Q: What surface of the target does this antibody Fv cover?

A: It covers a patch of the toxin ChpB made mostly of glycine-rich loops, along with some strand residues and part of a helix. All structures and changes in binding described here are computed, not measured.

Q: The target sequence is: MVGRHTSFDRGDIVRVSLNPVQGKELQGDMRPALVLSTRPFNQLGTALIAPITQGGSLARFAGFAVSLMGSGTETQGVVLVNAVRTLDLAARHAKKIEVAPDFVVEEALAKLRTIVD

The starting Fv is: VH: DVQLQESGPSLVKPSQTLSLTCSVTGDPDKVKFASWIRKFPGNRLEYMGFVNREGEPFYNPSLKSRISITRDTSKNQYYLDLNSVTTEDTATYYCANNTFEYWGQGTLVTVSA VL: DIVLTQSPATLSVTPGNSVSLSCRASQSIIKRLHWYQQKSHESPRLLIKYASTRTSGIPSRFSGSGSGTDFTLSINSVETEDFGMYFCQQLWSESVTFGGGTKLEIK

Predicted structure:
């Protein structure tokens, strides 16, 4: 099968551009993100993702962060459930890095659930 | 099969830089990066930090002004530099893999005039 | 920082009896807690991952429970090789912290 890998699934960690150019920031900076929406939804054109970041500038939202520390992933940092957004991953040339362990995904979804329920 | 081993000096004088190496052998799926941890006299453990594949570090805020953690991916080695040491930096220094399932044997570093 | 308070500091037990060790977190960490054993002159040994999952090769007499802020390590029928230090560790954030430890000693 040729050209079949055109969508991402819940649990994928992808590298994707999250920000437009601002001031002196580098354009096209690729950042890790966790895909939270399922493949059937993602195939419609956009995916719900949570950015992954390192550092303490987001400590005020620690209750909505899921740490990757000790999880076994190569990607490190915290999944920011309070900063979820929808993105066209294909248009942003996203690349899959790895798959997060189920418990990370479950924690992220549990925290998202508290925001929307 | 995974092994981590710390190496470096066992004695460092105050105000100098403590420099340690963590050498990693074995299955790369088991050690995607390593962390540094130290154990003080009196059995207190302190997490020091790590460096990711891209060379981006995380440092314990209590050490941030004095610590540098780097890696050489081709040698599968991790380096700890702790500047301006005092006798309060006397500890056994460990490296551990990213899941904390594998630890080196530890190296005792004494800071003494 | 998330503070982990372990109690008791020292626990004296006769081999064959069962014990429970406590770790209390200053805020909820859900199940982001590991338990370690460290014997004299050895490196820490990961016993329990994520509050309740035993690491491969750890005897079944070790078990972990708890969620949120209160966590327990249980050792059923303590054996002579079990004496030593026990630490908890939180992995809620990149600022990993450890508890102060519980020394398990022969009564």
């Amino acid at each position: 099968m040729v050209g079949r890998h055109t969508s991402f699934d819940r649990g994928d960690i992808v590298r994707v551009s999250l920000n437009p150019v601002q001031g002196k920031e580098l354009q096209g900076d690729m950042r890790p993100a966790l895909v939270l929406s399922t493949r059937p939804f993602n195939q419609l054109g956009t995916a719900l993702i949570a950015p992954i970041t390192q550092g303490g500038s987001l400590a005020r939202f620690a209750g909505f962060a899921v740490s990757l520390m000790g999880s076994g992933t190569e990607t490190q940092g915290v999944v920011l459930v309070n900063a979820v957004r929808t993105l066209d991953l294909a248009a942003r040339h996203a690349k899959k890095i790895e798959v997060a362990p189920d418990f990370v995904v479950e924690e992220a979804l549990a925290k998202l659930r508290t925001i929307v329920d | 099969d995974v092994q981590l081993q710390e190496s470096g000096p066992s004695l460092v004088k105050p105000s100098q830089t403590l420099s340690l190496t963590c050498s990693v052998t074995g299955d790369p799926d088991k050690v995607k990066f390593a962390s540094w941890i130290r154990k003080f006299p009196g059995n207190r453990l302190e997490y020091m930090g790590f460096v990711n594949r891209e060379g981006e570090p995380f440092y314990n805020p209590s050490l941030k002004s004095r610590i540098s953690i780097t890696r050489d991916t081709s040698k599968n080695q991790y380096y700890l530099d702790l500047n301006s040491v005092t006798t309060e930096d006397t500890a056994t220094y460990y490296c551990a893999n990213n899941t904390f399932e594998y630890w080196g044997q530890g190296t005792l570093v004494t800071v003494s005039a | 920082d998330i503070v982990l308070t372990q109690s008791p500091a020292t626990l004296s037990v006769t081999p064959g009896n069962s014990v429970s060790l406590s770790c209390r977190a200053s805020q909820s960490i859900i199940k982001r807690l590991h338990w370690y054993q460290q014997k004299s002159h050895e490196s820490p040994r990961l016993l329990i991952k994520y509050a309740s999952t035993r690491t491969s090769g750890i005897p079944s007499r070790f078990s972990g429970s708890g969620s949120g802020t209160d966590f327990t390590l249980s050792i059923n029928s303590v054996e002579t090789e079990d004496f030593g230090m026990y630490f908890c560790q939180q992995l809620w954030s990149e600022s990993v912290t450890f508890g102060g430890g519980t020394k398990l000693e022969i009564k």

How are the residues named?

A: H: marks the heavy chain and L: the light chain, while target residues have no prefix. Numbering runs sequentially along each chain and follows no antibody scheme. Each variant is compared with the parent sequence, the best design so far.

Q: What does H:R53->Q do in CDR-H2?

A: It is predicted to be deleterious. The arginine lies against E74 and forms a salt bridge with it. Glutamine cannot supply that positive charge, which probably explains the loss, although the variant's binding geometry is uncertain.

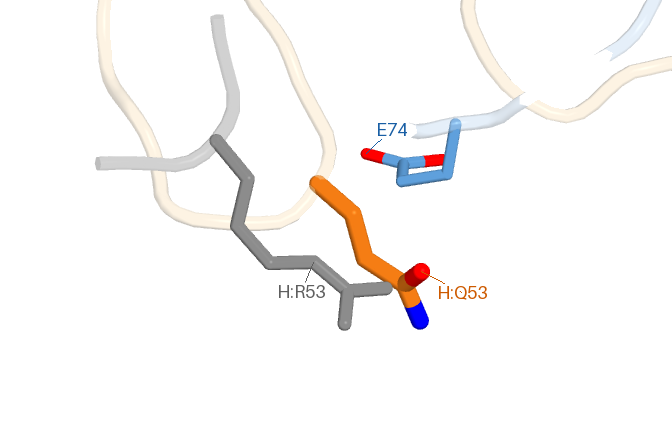
H:R53->Q beside E74, with the old side chain gray, the new one orange and target residues blue. Each close-up shows one of several predicted models, with close polar atoms joined by dashes; the text follows the consensus of the predictions, so the two can differ.

Q: What about H:F50->P together with L:R32->L?

A: Predicted affinity is much lower. In the parent sequence, H:F50 in CDR-H2 rests against M69 and Q76, while L:R32 in CDR-L1 hydrogen-bonds to the S67 backbone and pairs with E107. Proline removes an aromatic surface, and leucine can make neither polar contact. The variant has no reliable placement, and the two effects cannot be separated.

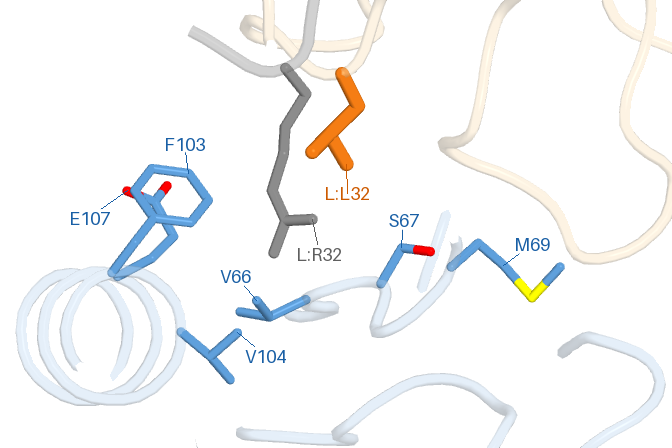
L:R32->L with S67, E107 and neighboring target residues.

Q: How does H:K32->H fare in CDR-H1?

A: The calculation disfavors it. Lysine hydrogen-bonds to the G72 backbone and lies along E74. Histidine is shorter and usually uncharged, so it may not reach the same partners, but where it settles is unclear.

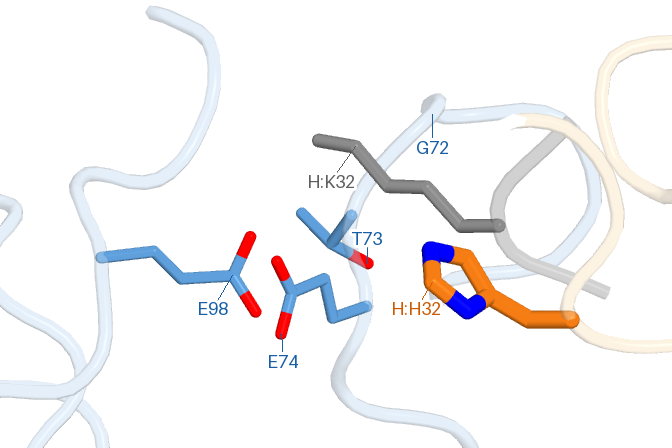
H:K32->H near G72, T73 and E74.

Q: And H:E54->D combined with L:Y50->G?

A: Predicted affinity decreases. H:E54 in CDR-H2 forms a salt bridge with R15. L:Y50 in CDR-L2 hydrogen-bonds to the backbone of G70 and S71 and leans on F103. Aspartate shortens the acid's reach and glycine removes the tyrosine side chain entirely. Either could matter, and the modelled complex is too uncertain to say more.

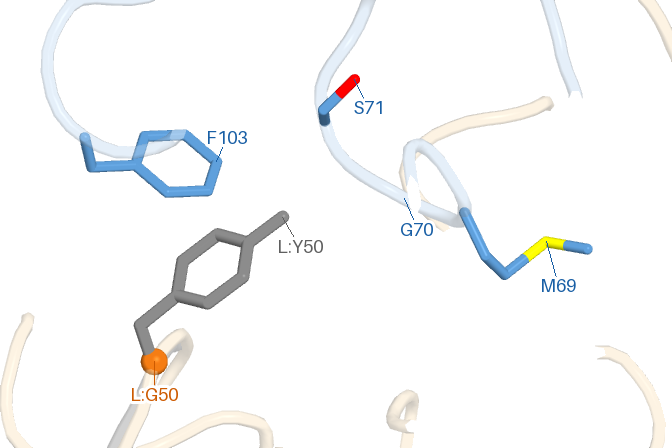
L:Y50->G, laid onto the earlier design's pose, near G70, S71 and F103.

Q: What happens with H:E54->Q alone?

A: It is predicted to be neutral, and the parent sequence stays as it is. The salt bridge disappears, leaving glutamine just grazing R15 and E74. This charge pair therefore seems to contribute little overall, perhaps because water competes well for both partners.

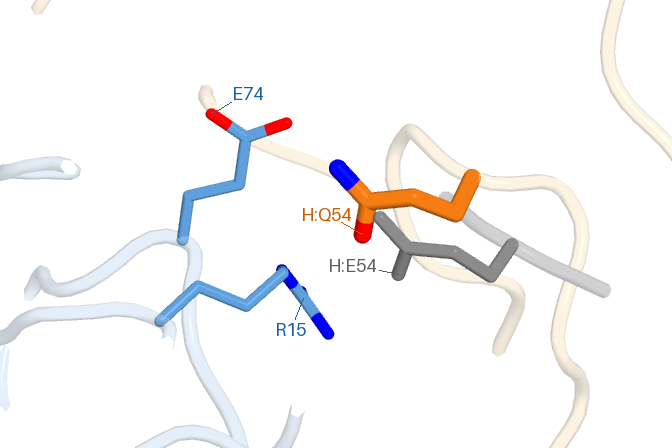
H:E54->Q with R15 and E74.

Q: What does L:R32->Y do?

A: Predicted affinity increases, and this variant becomes the parent sequence. Tyrosine gives up the salt bridge with E107, but keeps both the packing and the backbone hydrogen bond at S67 and adds contact with V66. A flat ring tipped with a hydroxyl appears to suit this strand better than a flexible, charged chain.

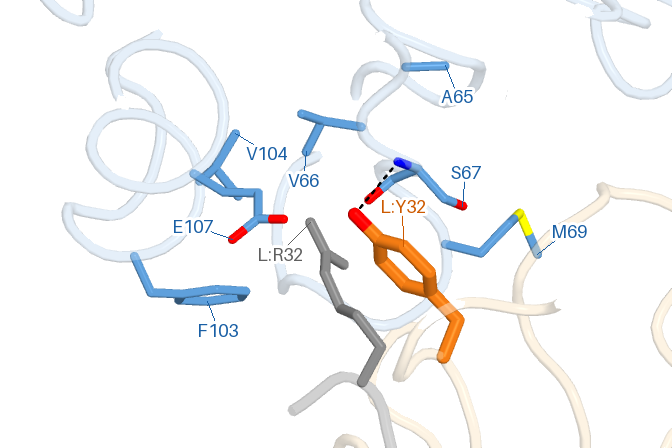
L:R32->Y with V66, S67, E107 and their neighbors.

Q: How about H:D29->R with L:S93->G?

A: The pair is disfavored by the calculation. Neither residue at H:29 in CDR-H1 makes lasting contact with the target, and glycine loses only the faint touch of L:S93, in CDR-L3, on M69. Elsewhere, L:I30 gains A62, but H:K32 loses G72 and E74, and L:E94 loses Q54. The mutated residues' own contacts explain little, so the effect may come through loop shape.

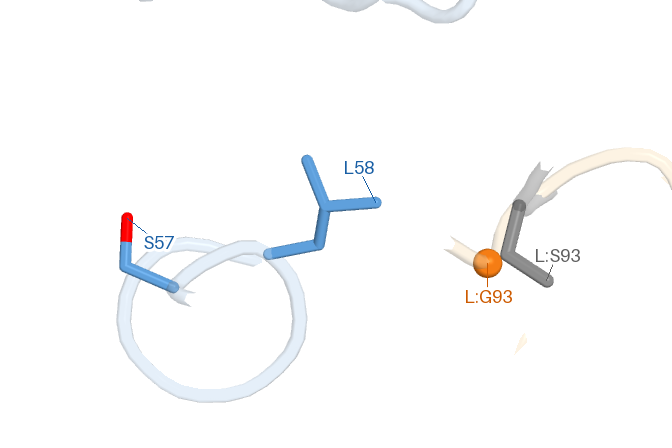
L:S93->G near S57 and L58.

Q: What is the result of L:Y32->I?

A: It is predicted to be strongly deleterious. Isoleucine has neither the ring that covers V66 and S67 nor a hydroxyl for the S67 backbone. No dependable binding geometry emerges, but hydrophobicity alone seems insufficient here.

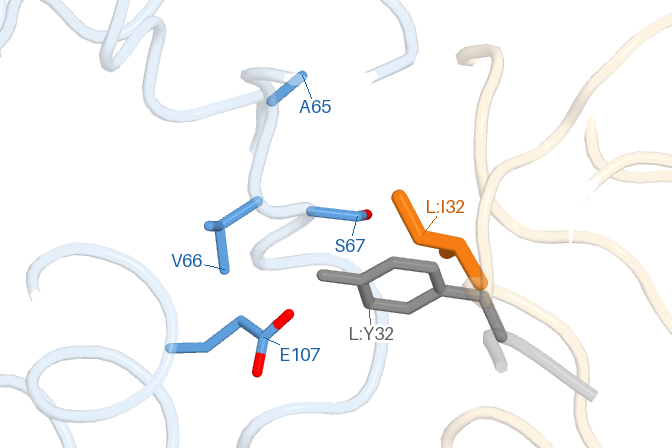
L:Y32->I with A65, V66, S67 and E107.

Q: And L:Y32->D?

A: Predicted affinity is lower. Aspartate only brushes S67, losing the tyrosine's packing and hydrogen bond, and H:K32 also loses its bond to G72. The side chain is probably too short, and its charge may sit poorly near E107.

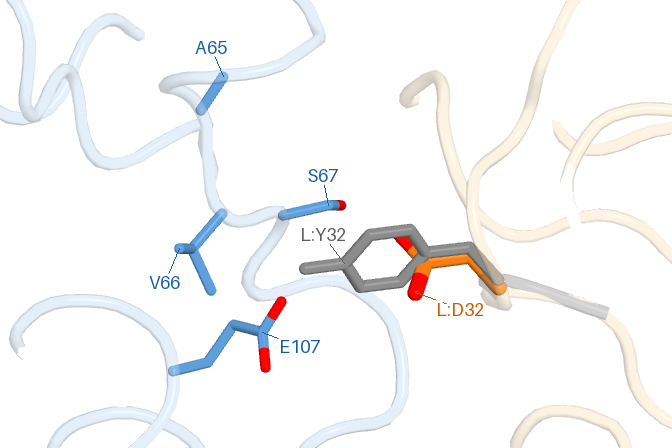
L:Y32->D with A65, V66, S67 and E107.

Q: What about L:Y32->G plus L:S93->N?

A: The calculation strongly disfavors this variant and cannot place it with confidence. Glycine has no side chain to set against V66 and S67, while the replaced serine had only marginal contact with M69. Losing the tyrosine is a plausible cause given the single mutations there, though asparagine may contribute.

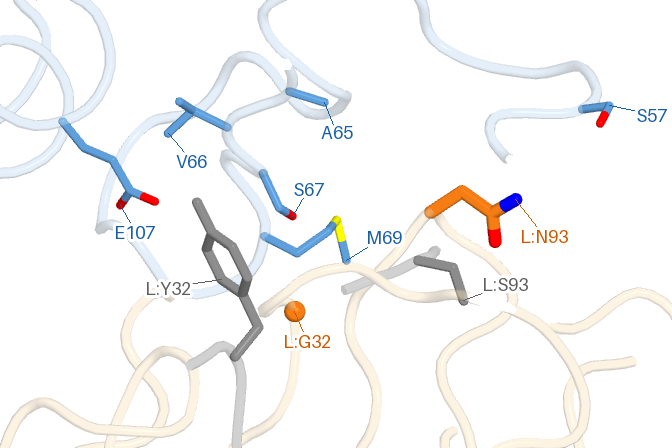
L:Y32->G and L:S93->N near S57, V66, S67 and M69.

Q: How do L:L91->N and L:W92->Y fare together in CDR-L3?

A: Predicted affinity decreases sharply. In the parent sequence, both residues hydrogen-bond to S67 through their backbones. L:L91 also contacts M69, and L:W92 covers A62, A65 and S67. Polar asparagine may be a poor partner for methionine, and tyrosine offers a smaller ring. With two mutations and an uncertain structure, neither can be singled out.

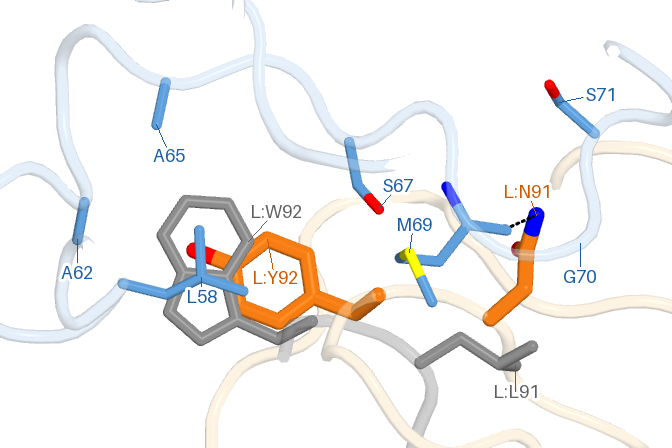
L:L91->N and L:W92->Y near A62, A65, S67 and M69.

Q: What about H:R53->K with L:W92->L?

A: This pair is predicted to be beneficial, and both mutations enter the parent sequence. Lysine preserves the packing and salt bridge at E74. Leucine gives up the tryptophan's packing but retains the backbone hydrogen bond to S67. New contacts join H:K32 to T73, H:T99 to G70 and L:I30 to A62, although H:K32 loses its bond to G72. The gain may come from this wider resettling, and cannot be assigned to either mutation alone.

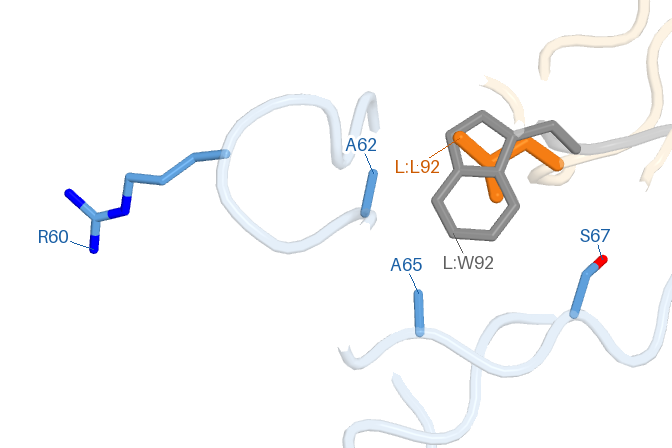
L:W92->L with R60, A62, A65 and S67.

Q: What do L:Y50->W and L:E94->D do?

A: Together they are predicted to be deleterious. Tryptophan contacts S71 and F103 but loses the tyrosine's hydrogen bonds to the backbone of M69, G70 and S71. In CDR-L3, aspartate keeps Q54, M69 and the bond to G55, but no longer reaches Q76. Elsewhere, L:Y32 gains a bond to E107, L:L92 trades its S67 bond for contact with L58, and the recent heavy-chain contacts with T73 and G70 disappear. The lost backbone bonds may outweigh the gains.

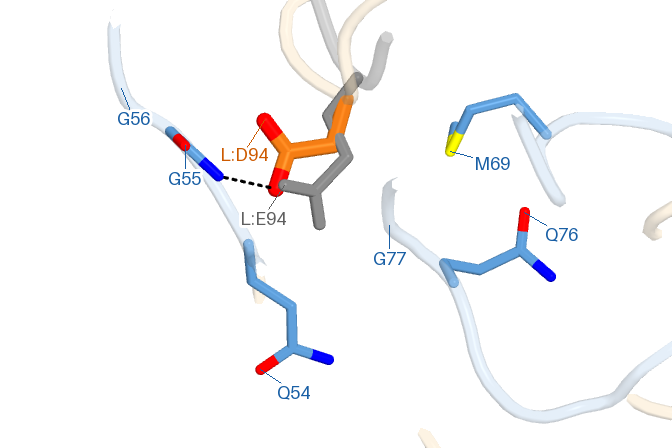
L:E94->D near Q54, G55, M69 and Q76.

Q: And H:P57->T with L:I30->D?

A: Predicted affinity is higher, so both are carried into the parent sequence. In CDR-L1, aspartate exchanges the isoleucine's contact with A62 for a salt bridge to K111 on the helix, despite lying near the like-charged E107. Neither proline nor threonine at H:57 in CDR-H2 holds a target contact. Meanwhile H:N52 gains E74, L:L92 gains A62 and L:S93 gains G56, while H:K32 loses T73. The salt bridge could help, as could a loop relaxed by removing proline, but neither is tested separately.

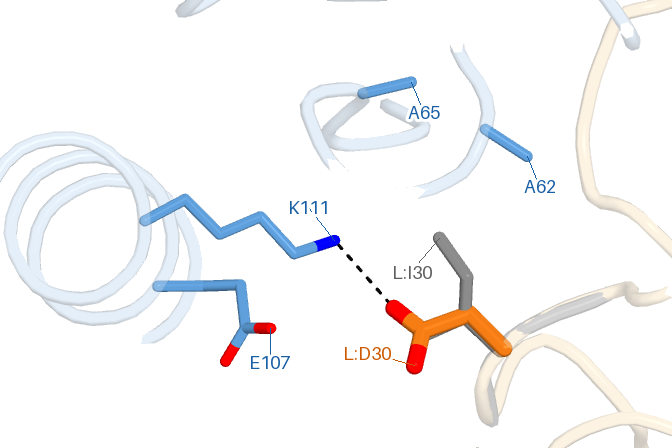
L:I30->D with A62, A65, E107 and K111.

Q: How does L:Y50->V fare?

A: It is disfavored by the calculation. Valine makes no sustained contact, so the bonds to the M69, G70 and S71 backbone go, along with the packing against F103. L:Q27 picks up A59, but H:F58, H:T99 and L:S93 lose packing against target glycines. As with the glycine and tryptophan variants, the result suggests that this site suits a hydroxyl held out on a ring.

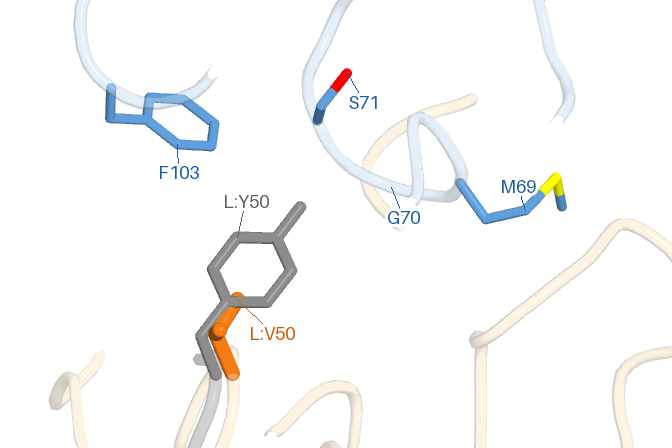
L:Y50->V with M69, G70, S71 and F103.

Q: What does H:N98->Q do in CDR-H3?

A: Predicted affinity is essentially unchanged, and the mutation is not kept. Asparagine hydrogen-bonds to the backbone of G72 and T73, whereas the longer glutamine simply rests against G72. H:T99, L:L92 and L:S93 also lose packing. The contacts do not explain why these losses cost so little.

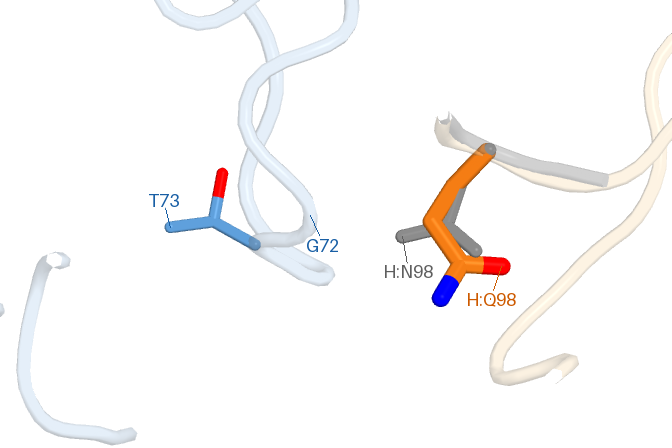
H:N98->Q beside G72 and T73.

Q: Which design is best overall?

A: It is the one carrying H:R53->K, H:P57->T, L:I30->D, L:R32->Y and L:W92->L. Its predicted affinity is far higher than that of the starting Fv, and its interface is modelled with confidence.

Its sequence is: VH: DVQLQESGPSLVKPSQTLSLTCSVTGDPDKVKFASWIRKFPGNRLEYMGFVNKEGETFYNPSLKSRISITRDTSKNQYYLDLNSVTTEDTATYYCANNTFEYWGQGTLVTVSA VL: DIVLTQSPATLSVTPGNSVSLSCRASQSIDKYLHWYQQKSHESPRLLIKYASTRTSGIPSRFSGSGSGTDFTLSINSVETEDFGMYFCQQLLSESVTFGGGTKLEIK

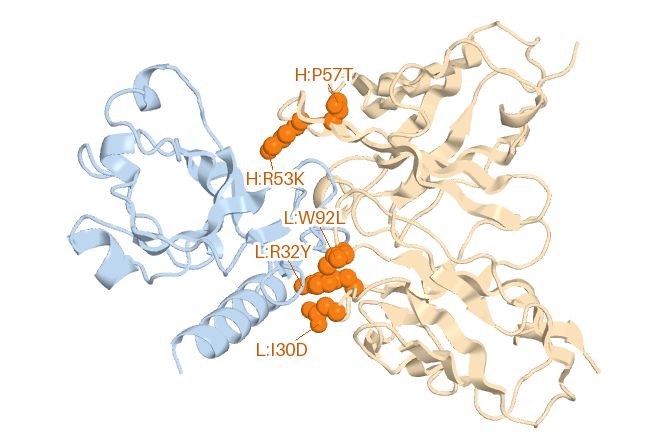
The whole final complex, with the target pale blue, the binder pale orange and side chains that differ from the start as orange spheres.

Q: What does this target want from a binder?

A: The predictions favor hydrogen bonds to its exposed backbone, supported by packing. The clearest cases are tyrosine at L:32, against V66 and S67, and tyrosine at L:50, against M69 through S71 and F103. In CDR-L3, the favored design has leucine at L:91 beside M69, leucine at L:92 beside A62, and glutamate at L:94 reaching Q76 and the G55 and G56 backbone, though these positions are tested only in pairs.

Around E74, the predictions favor long, positive side chains: lysine at H:32, and lysine or arginine at H:53. In the final model, H:K53 packs against E74 and bonds to it through its backbone, while framework residue H:R71 supplies the salt bridge. On the helix, L:D30 pairs with K111 and L:K31 with E107. Glutamine is tolerated at H:54 and H:98.

The predictions argue against replacing either tyrosine with a small or aliphatic residue, or removing positive charge near E74. On evidence from paired mutations only, they also discourage proline at H:50 and asparagine at L:91.